A binder for this site on putative xanthine dehydrogenase subunit A faces a mixed surface, where hydrophobic side chains lie among charged groups and exposed backbone. Covering nonpolar atoms is generally favorable, but covering a polar group strips away its water, a cost that a well-placed partner must repay.

The target sequence is: MPSKFLDEARDPLIIAEGWMKDGKDVAIATVVETWGSAPRPVGSHLVIDAEGTFHGSVSGGCVEGAVISEALDVIGSGQPKMLEFGVADETAWQVGLSCGGRIRVYVERLG

The starting design, a 73-residue helical minibinder, is: VFRARKRKEFNELLANIKSYVRFFKRIGHKPKKTAQLYIEAMQKFHREVDPEDEELLQEVDDLIALLKRVQAQ

A model of the two together, with the target as the first chain:
């Protein structure tokens, strides 16, 4: 069973606020729609700085890397992106994804 | 059962949206698109709530009004 350490003690929005006060370029990814057994509910956040440092979650670890890659592009371009990720039946067995479901994620720059 | 599921869904949405609204105000940014997406989600949610569940309908309306104020600032 996954550990239930106190993940709630790490608020990504508070972290992003601190980064912005330090003058960093920051992006936020927000789950805006879910289908099926998505691991994170609508309104979940992942925050990313220009160096690829991140806090929070949109998928419980399934697609965070892809979201971070796109967030770096968003930081650079200033143009927000609407992303959609699904656990394809074939892909789930190949990479061992356990997130299930499909999510739509809106990524925008905060700075 | 149906009402309990919708109440649980709303409570999770509410918590996430309130956290986002507080954050928006603290950093002084206007993430209008995300607020718009939340409004659209809540408007759809409103249409899916049992019309006789007046308490939940009112809470959804209150949250939509909050989001609209955030969007306008």
């Amino acid at each position: 069973m996954p550990s239930k350490f106190l993940d709630e003690a790490r608020d990504p929005l508070i972290i992003a606020e601190g980064w912005m006060k330090d003058g960093k370029d920051v992006a936020i990814a927000t789950v805006v729609e879910t289908w099926g057994s998505a691991p994170r509910p609508v309104g979940s956040h992942l925050v990313i700085d220009a160096e690829g440092t991140f806090h929070g979650s949109v998928s419980g670890g399934c697609v965070e890397g892809a979201v971070i890659s796109e967030a770096l592009d968003v930081i650079g371009s200033g143009q927000p992106k609407m992303l959609e990720f699904g656990v394809a039946d074939e892909t789930a067995w190949q990479v061992g994804l356990s997130c299930g479901g499909r999510i739509r994620v809106y990524v925008e720059r905060l700075g | 059962v149906f009402r309990a599921r919708k109440r649980k869904e709303f409570n999770e949405l509410l918590a996430n949206i309130k956290s986002y609204v507080r954050f928006f105000k603290r950093i002084g940014h206007k993430p209008k698109k995300t607020a718009q997406l939340y409004i659209e989600a809540m408007q759809k949610f409103h249409r899916e709530v049992d019309p006789e569940d007046e308490e939940l309908l009112q809470e959804v309306d209150d949250l939509i009004a909050l989001l609209k104020r955030v969007q306008a600032q």

All structures and binding changes here are computed predictions, not measurements. Each round mutates the parent sequence, meaning the best binder so far, and compares the variant with it.

## Round 1: R26G

R26G likely makes the binder neither tighter nor looser than the parent sequence, according to the model. In helix 1, binder R26 forms a salt bridge with target E17, which glycine scarcely reaches. The bridge may be worth little because water competes for both charges. R26 stays.

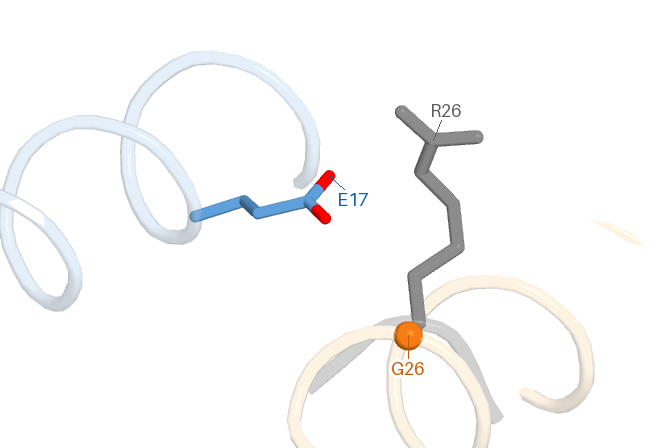
R26G is shown with target E17, with the old side chain in gray, the new one in orange and the target in blue. In every panel, a dashed line is a polar contact in that particular model; some don't hold up in repeat predictions, and the text doesn't count them.

## Round 2: H29V

For H29V, the predicted result is binding on a par with the parent sequence. Binder H29, in the loop after helix 1, rests against target G111, while valine finds no lasting partner. That contact seems to add little, and the parent is unchanged.

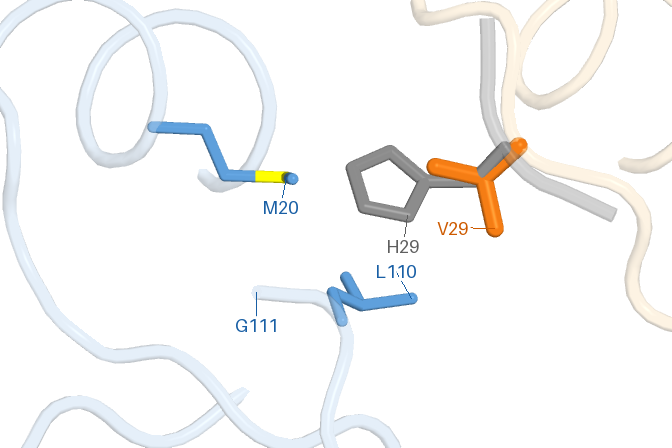
H29V is shown with target M20, L110 and G111.

## Round 3: Y20L

Per the model, Y20L probably enhances recognition of the target. Binder Y20, in helix 1, lies against target H45 and hydrogen-bonds to target E108. Leucine gives up that bond, keeps the histidine contact and adds target L13 and T30.

Nearby, binder I27 and H29 now reach target L110, and H29 takes over the bond to target E108. A smaller nonpolar side chain may fit this patch better and let its neighbors settle. Y20L is carried forward.

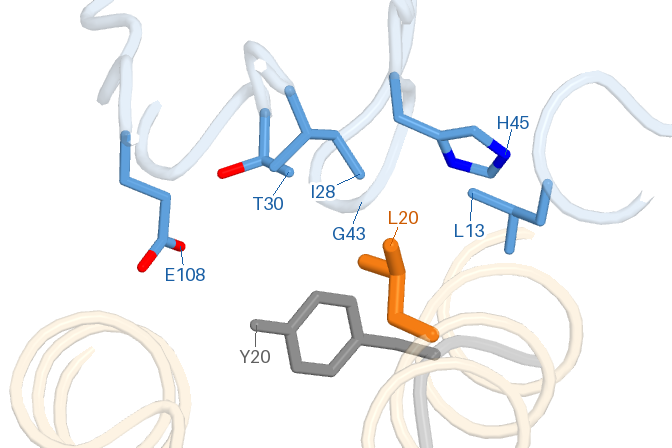
Y20L is shown with target L13, I28, T30, G43, H45 and E108.

## Round 4: L13I

L13I is predicted to make a tighter binder than the parent sequence. In the current parent, binder L13 of helix 1 only grazes target V42. Isoleucine packs against it, and binder A41 gains contact with it too. Since the two side chains are isomers, shape is the likely explanation: branching closer to the backbone may put carbon where the valine can meet it. L13I is kept.

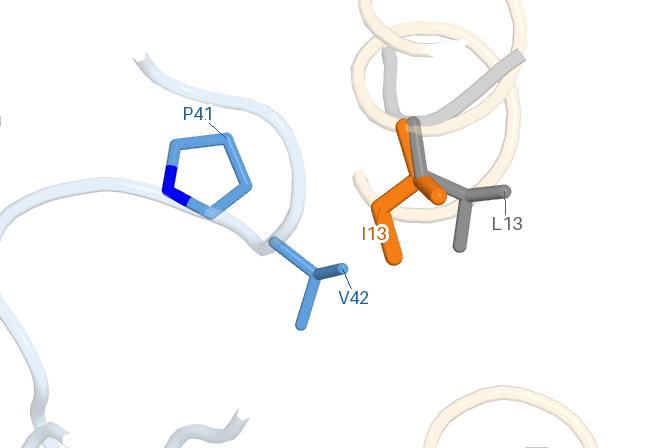
L13I is shown with target P41 and V42.

## Round 5: H29S and L37V

For H29S with L37V, the computed result is a large loss of binding relative to the parent sequence. In the binder loop, serine loses the histidine's hydrogen bond to target E108 and its packing with target E108 and L110. In helix 2, binder L37 spans target V32, M82 and Y106, but valine reaches only the first. Target T30 also trades contact with binder L20 for binder Y38.

Shortening both side chains probably leaves the interface underfilled, although their shares of the loss cannot be separated. Neither is kept.

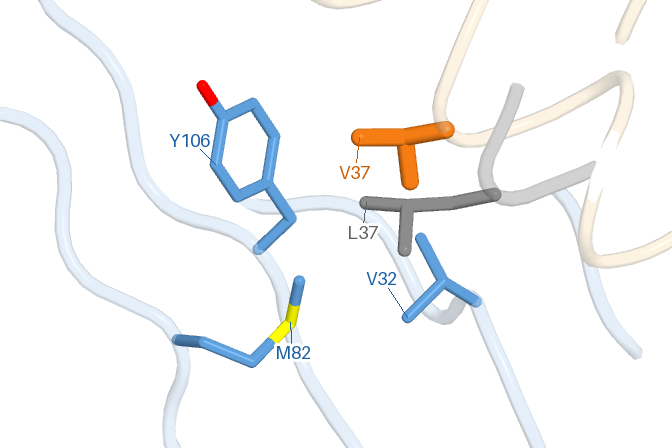
L37V is shown with target V32, M82 and Y106.

## Round 6: E12W

Per the model, E12W probably impairs recognition of the target. Binder E12, in helix 1, touches target P41, and tryptophan extends this to target G43 and S44. However, binder N16 loses its hydrogen bond to the backbone of target V42, and binder L20 loses target G43. The bulky ring seems to displace interactions worth more than its own. E12 stays.

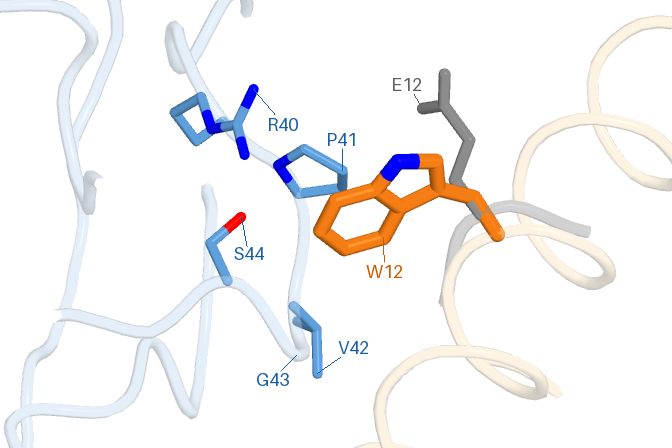
E12W is shown with target R40, P41, V42, G43 and S44.

## Round 7: T34L

T34L is expected to tighten binding relative to the parent sequence. Binder T34, in helix 2, hydrogen-bonds to target E108, whereas leucine packs against target T30. Covering the nonpolar part of that threonine plausibly pays more than the lost bond, especially as target E108 has another partner in binder H29. T34L joins the parent sequence.

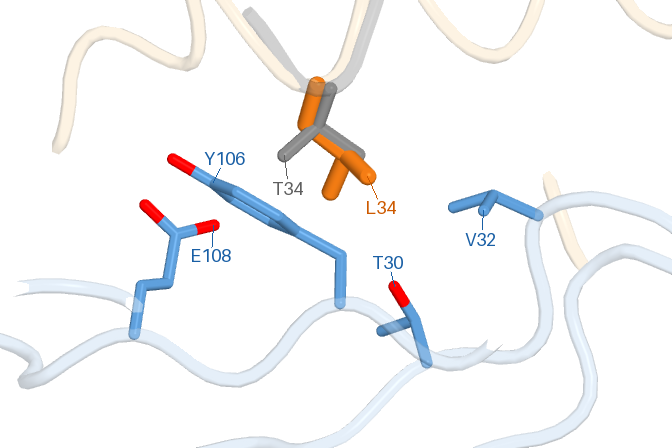
T34L is shown with target T30, V32, Y106 and E108.

## Round 8: Y38L and Q71R

Modelled binding for Y38L with Q71R shows a gain over the parent sequence. Binder Y38, in helix 2, hydrogen-bonds to target T30 and the backbone of target V31, and touches target V32, V42 and G43. Leucine retains only target V32. Meanwhile, binder M42 gains target V42, and binder L20 loses target T30. Binder position 71, in helix 3, has no stable target contact before or after.

Leucine may avoid the cost of burying a hydroxyl, but the contacts do not readily explain the gain, and neither mutation is tested alone. Both are carried forward.

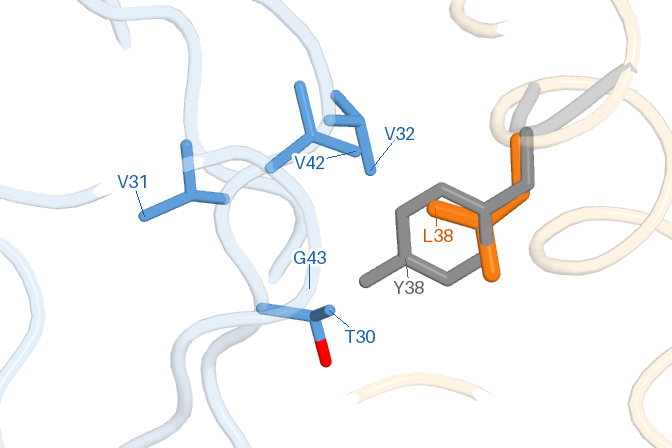
Y38L is shown with target T30, V31, V32, V42 and G43.

## Round 9: A41S and L57K

Per the model, A41S with L57K probably leaves recognition intact. In helix 2, binder A41 touches target V42, while serine instead hydrogen-bonds to the backbone of target V32. Binder position 57, in helix 3, engages the target in neither form. The new bond may only repay the cost of dehydrating the hydroxyl. Neither mutation is adopted.

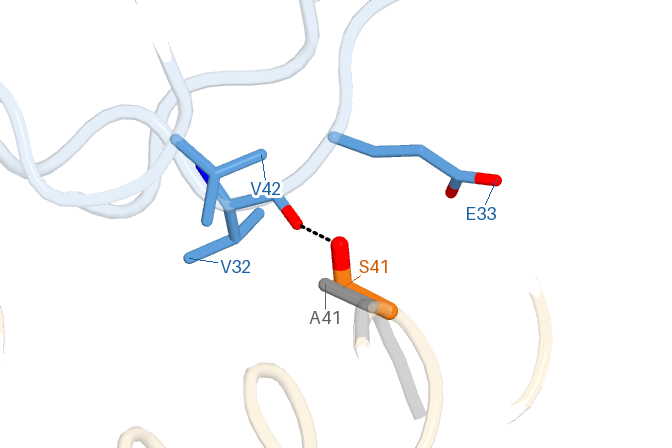
A41S is shown with target V32, E33 and V42.

## Round 10: R26L

R26L likely leaves predicted binding neither tighter nor looser. Leucine in helix 1 gives up the salt bridge and only brushes target E17. Binder F24 gains target L110, while binder M42 loses target V42. As with glycine, the bridge appears dispensable, though the parent retains R26.

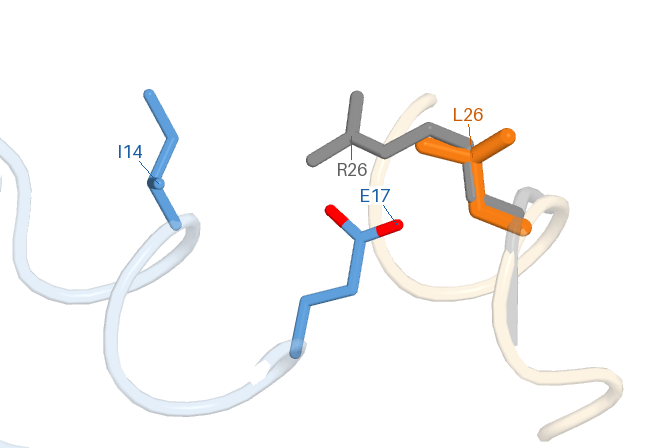
R26L is shown with target I14 and E17.

## Round 11: K18R and A41N

For K18R with A41N, the computed result is parity with the parent sequence. Binder position 18, in helix 1, has no persistent target contact either way. At binder position 41, asparagine touches target V42 as alanine does. Binder M42 loses that valine, and binder K44 loses its hydrogen bond to the backbone of target T34, apparently at little net cost. The parent stands.

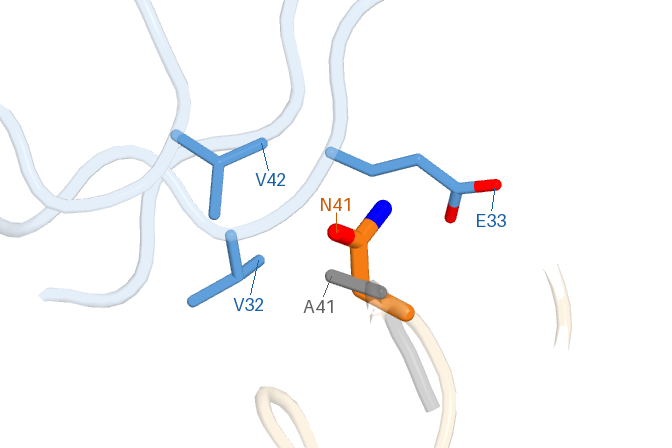
A41N is shown with target V32, E33 and V42.

## Round 12: A41N and D62E

The model suggests that A41N with D62E leaves recognition intact. Binder N41 again meets target V42, and the same contacts of binder M42 and K44 disappear. Binder position 62, in helix 3, has no steady partner on the target with either acid. Two similar results suggest that asparagine is tolerated, but neither mutation is kept.

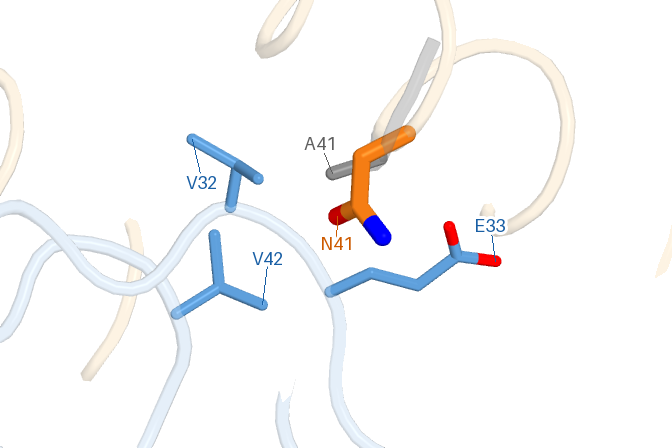
A41N is shown beside target V32, E33 and V42.

## Round 13: L20N and F23L

L20N with F23L is predicted to make a looser binder than the parent sequence. In helix 1, binder L20 packs against target L13, G43 and H45, while asparagine hydrogen-bonds to target H45 and the backbone of target G43. Binder F23 covers target L13, A16, E17 and L110, and leucine keeps only target L13 and E17.

Elsewhere, binder N16 gains a bond to target S44 and binder F24 reaches target I28 and L110, while binder M42 loses target V42. The new bonds may fail to offset lost nonpolar packing, though neither mutation can be blamed alone. Both are dropped.

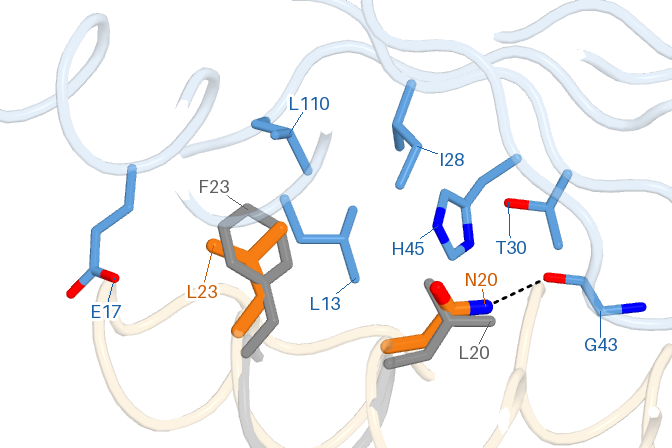
L20N and F23L are shown with target L13, E17, I28, T30, G43, H45 and L110.

## Round 14: F24H and L37F

Predicted binding for F24H with L37F is level with the parent sequence. Binder position 24, in helix 1, only skims the target with either ring. Binder F37 meets target V32, M82 and Y106 just as leucine does, suggesting that either large hydrophobic residue can cover this patch. Binder I27 loses target L110, and binder H29 loses its bond to target E108. The parent is retained.

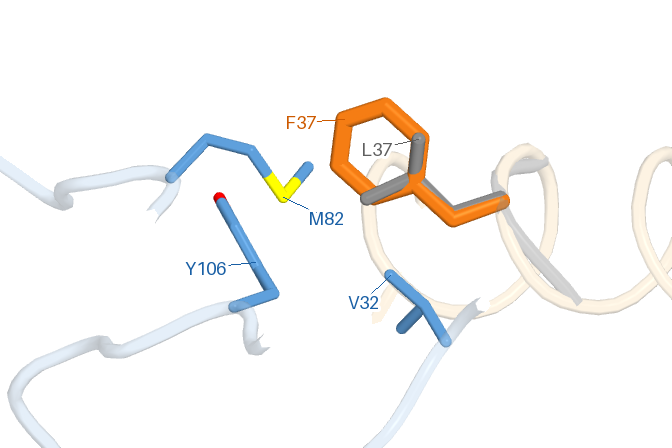
L37F is shown with target V32, M82 and Y106.

## Round 15: F23I

Per the model, F23I probably preserves recognition of the target. Isoleucine in helix 1 keeps target L13 but gives up packing with target A16, E17 and L110. Its neighbors may compensate, since binder F24 now meets target I28 and L110, and binder H29 hydrogen-bonds to the backbone of target G111. F23 stays.

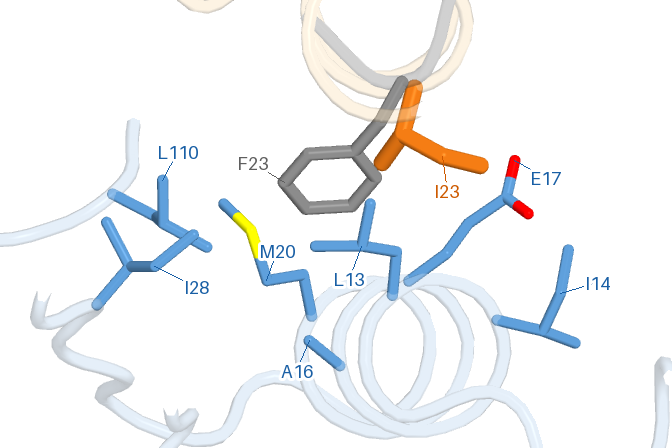
F23I is shown with target L13, I14, A16, E17, M20, I28 and L110.

## Round 16: N11E and K33T

N11E with K33T is expected to make the binder neither tighter nor looser. Binder position 11, in helix 1, makes no lasting target contact in either form. In helix 2, binder K33 and its threonine replacement both lie against target Y106, so that contact seems not to need a charge. Neither mutation is carried forward.

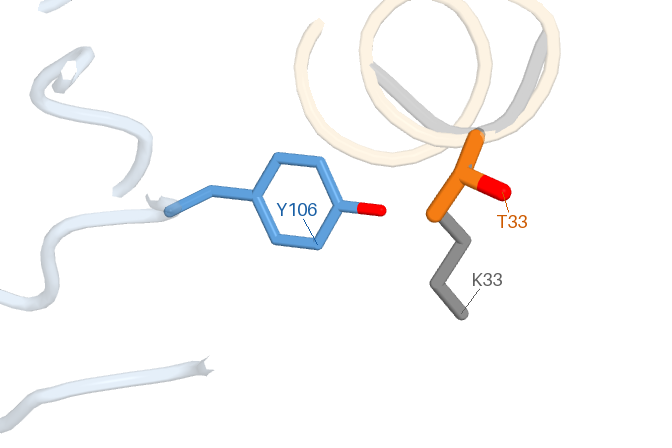
K33T is shown with target Y106.

## What this target wants

The best design carries L13I, Y20L, T34L, Y38L and Q71R. It is predicted to bind far better than the start, and its interface is modelled with confidence.

Its sequence is: VFRARKRKEFNEILANIKSLVRFFKRIGHKPKKLAQLLIEAMQKFHREVDPEDEELLQEVDDLIALLKRVRAQ

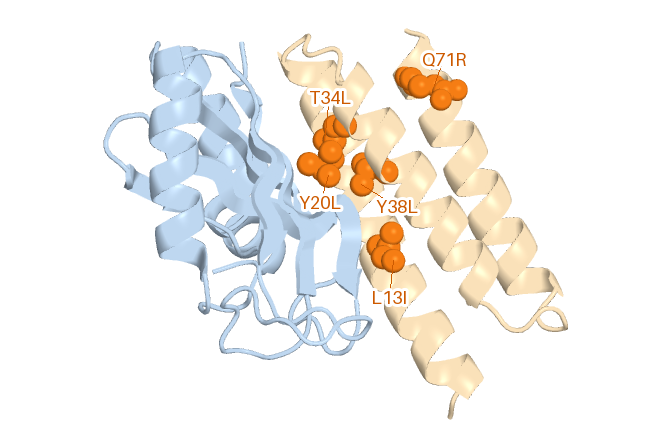
The whole final complex is shown with the target in pale blue, the binder in pale orange and the side chains that differ from the start as orange spheres.

The predictions favor a binder whose first two helices present well-fitted hydrophobic side chains. The clearest cases are isoleucine at 13 against target V42, leucine at 20 against target L13, G43 and H45, and leucine at 34 against target T30 and Y106. Paired mutations give less direct support to leucine at 38 against target V32, and to leucine or phenylalanine at 37 across target V32, M82 and Y106.

Around this core, the favored design hydrogen-bonds through binder N16 to the backbone of target V42, and through binder H29 to target E108. Binder position 23 accepts phenylalanine or isoleucine, and positions 26, 33 and 41 tolerate the substitutions tried.

The predictions disfavor tryptophan at binder position 12, shortening 29 and 37 together, and combining a polar residue at 20 with a smaller one at 23. Across the core, they generally favor nonpolar side chains of suitable shape over added bulk or extra hydrogen bonds.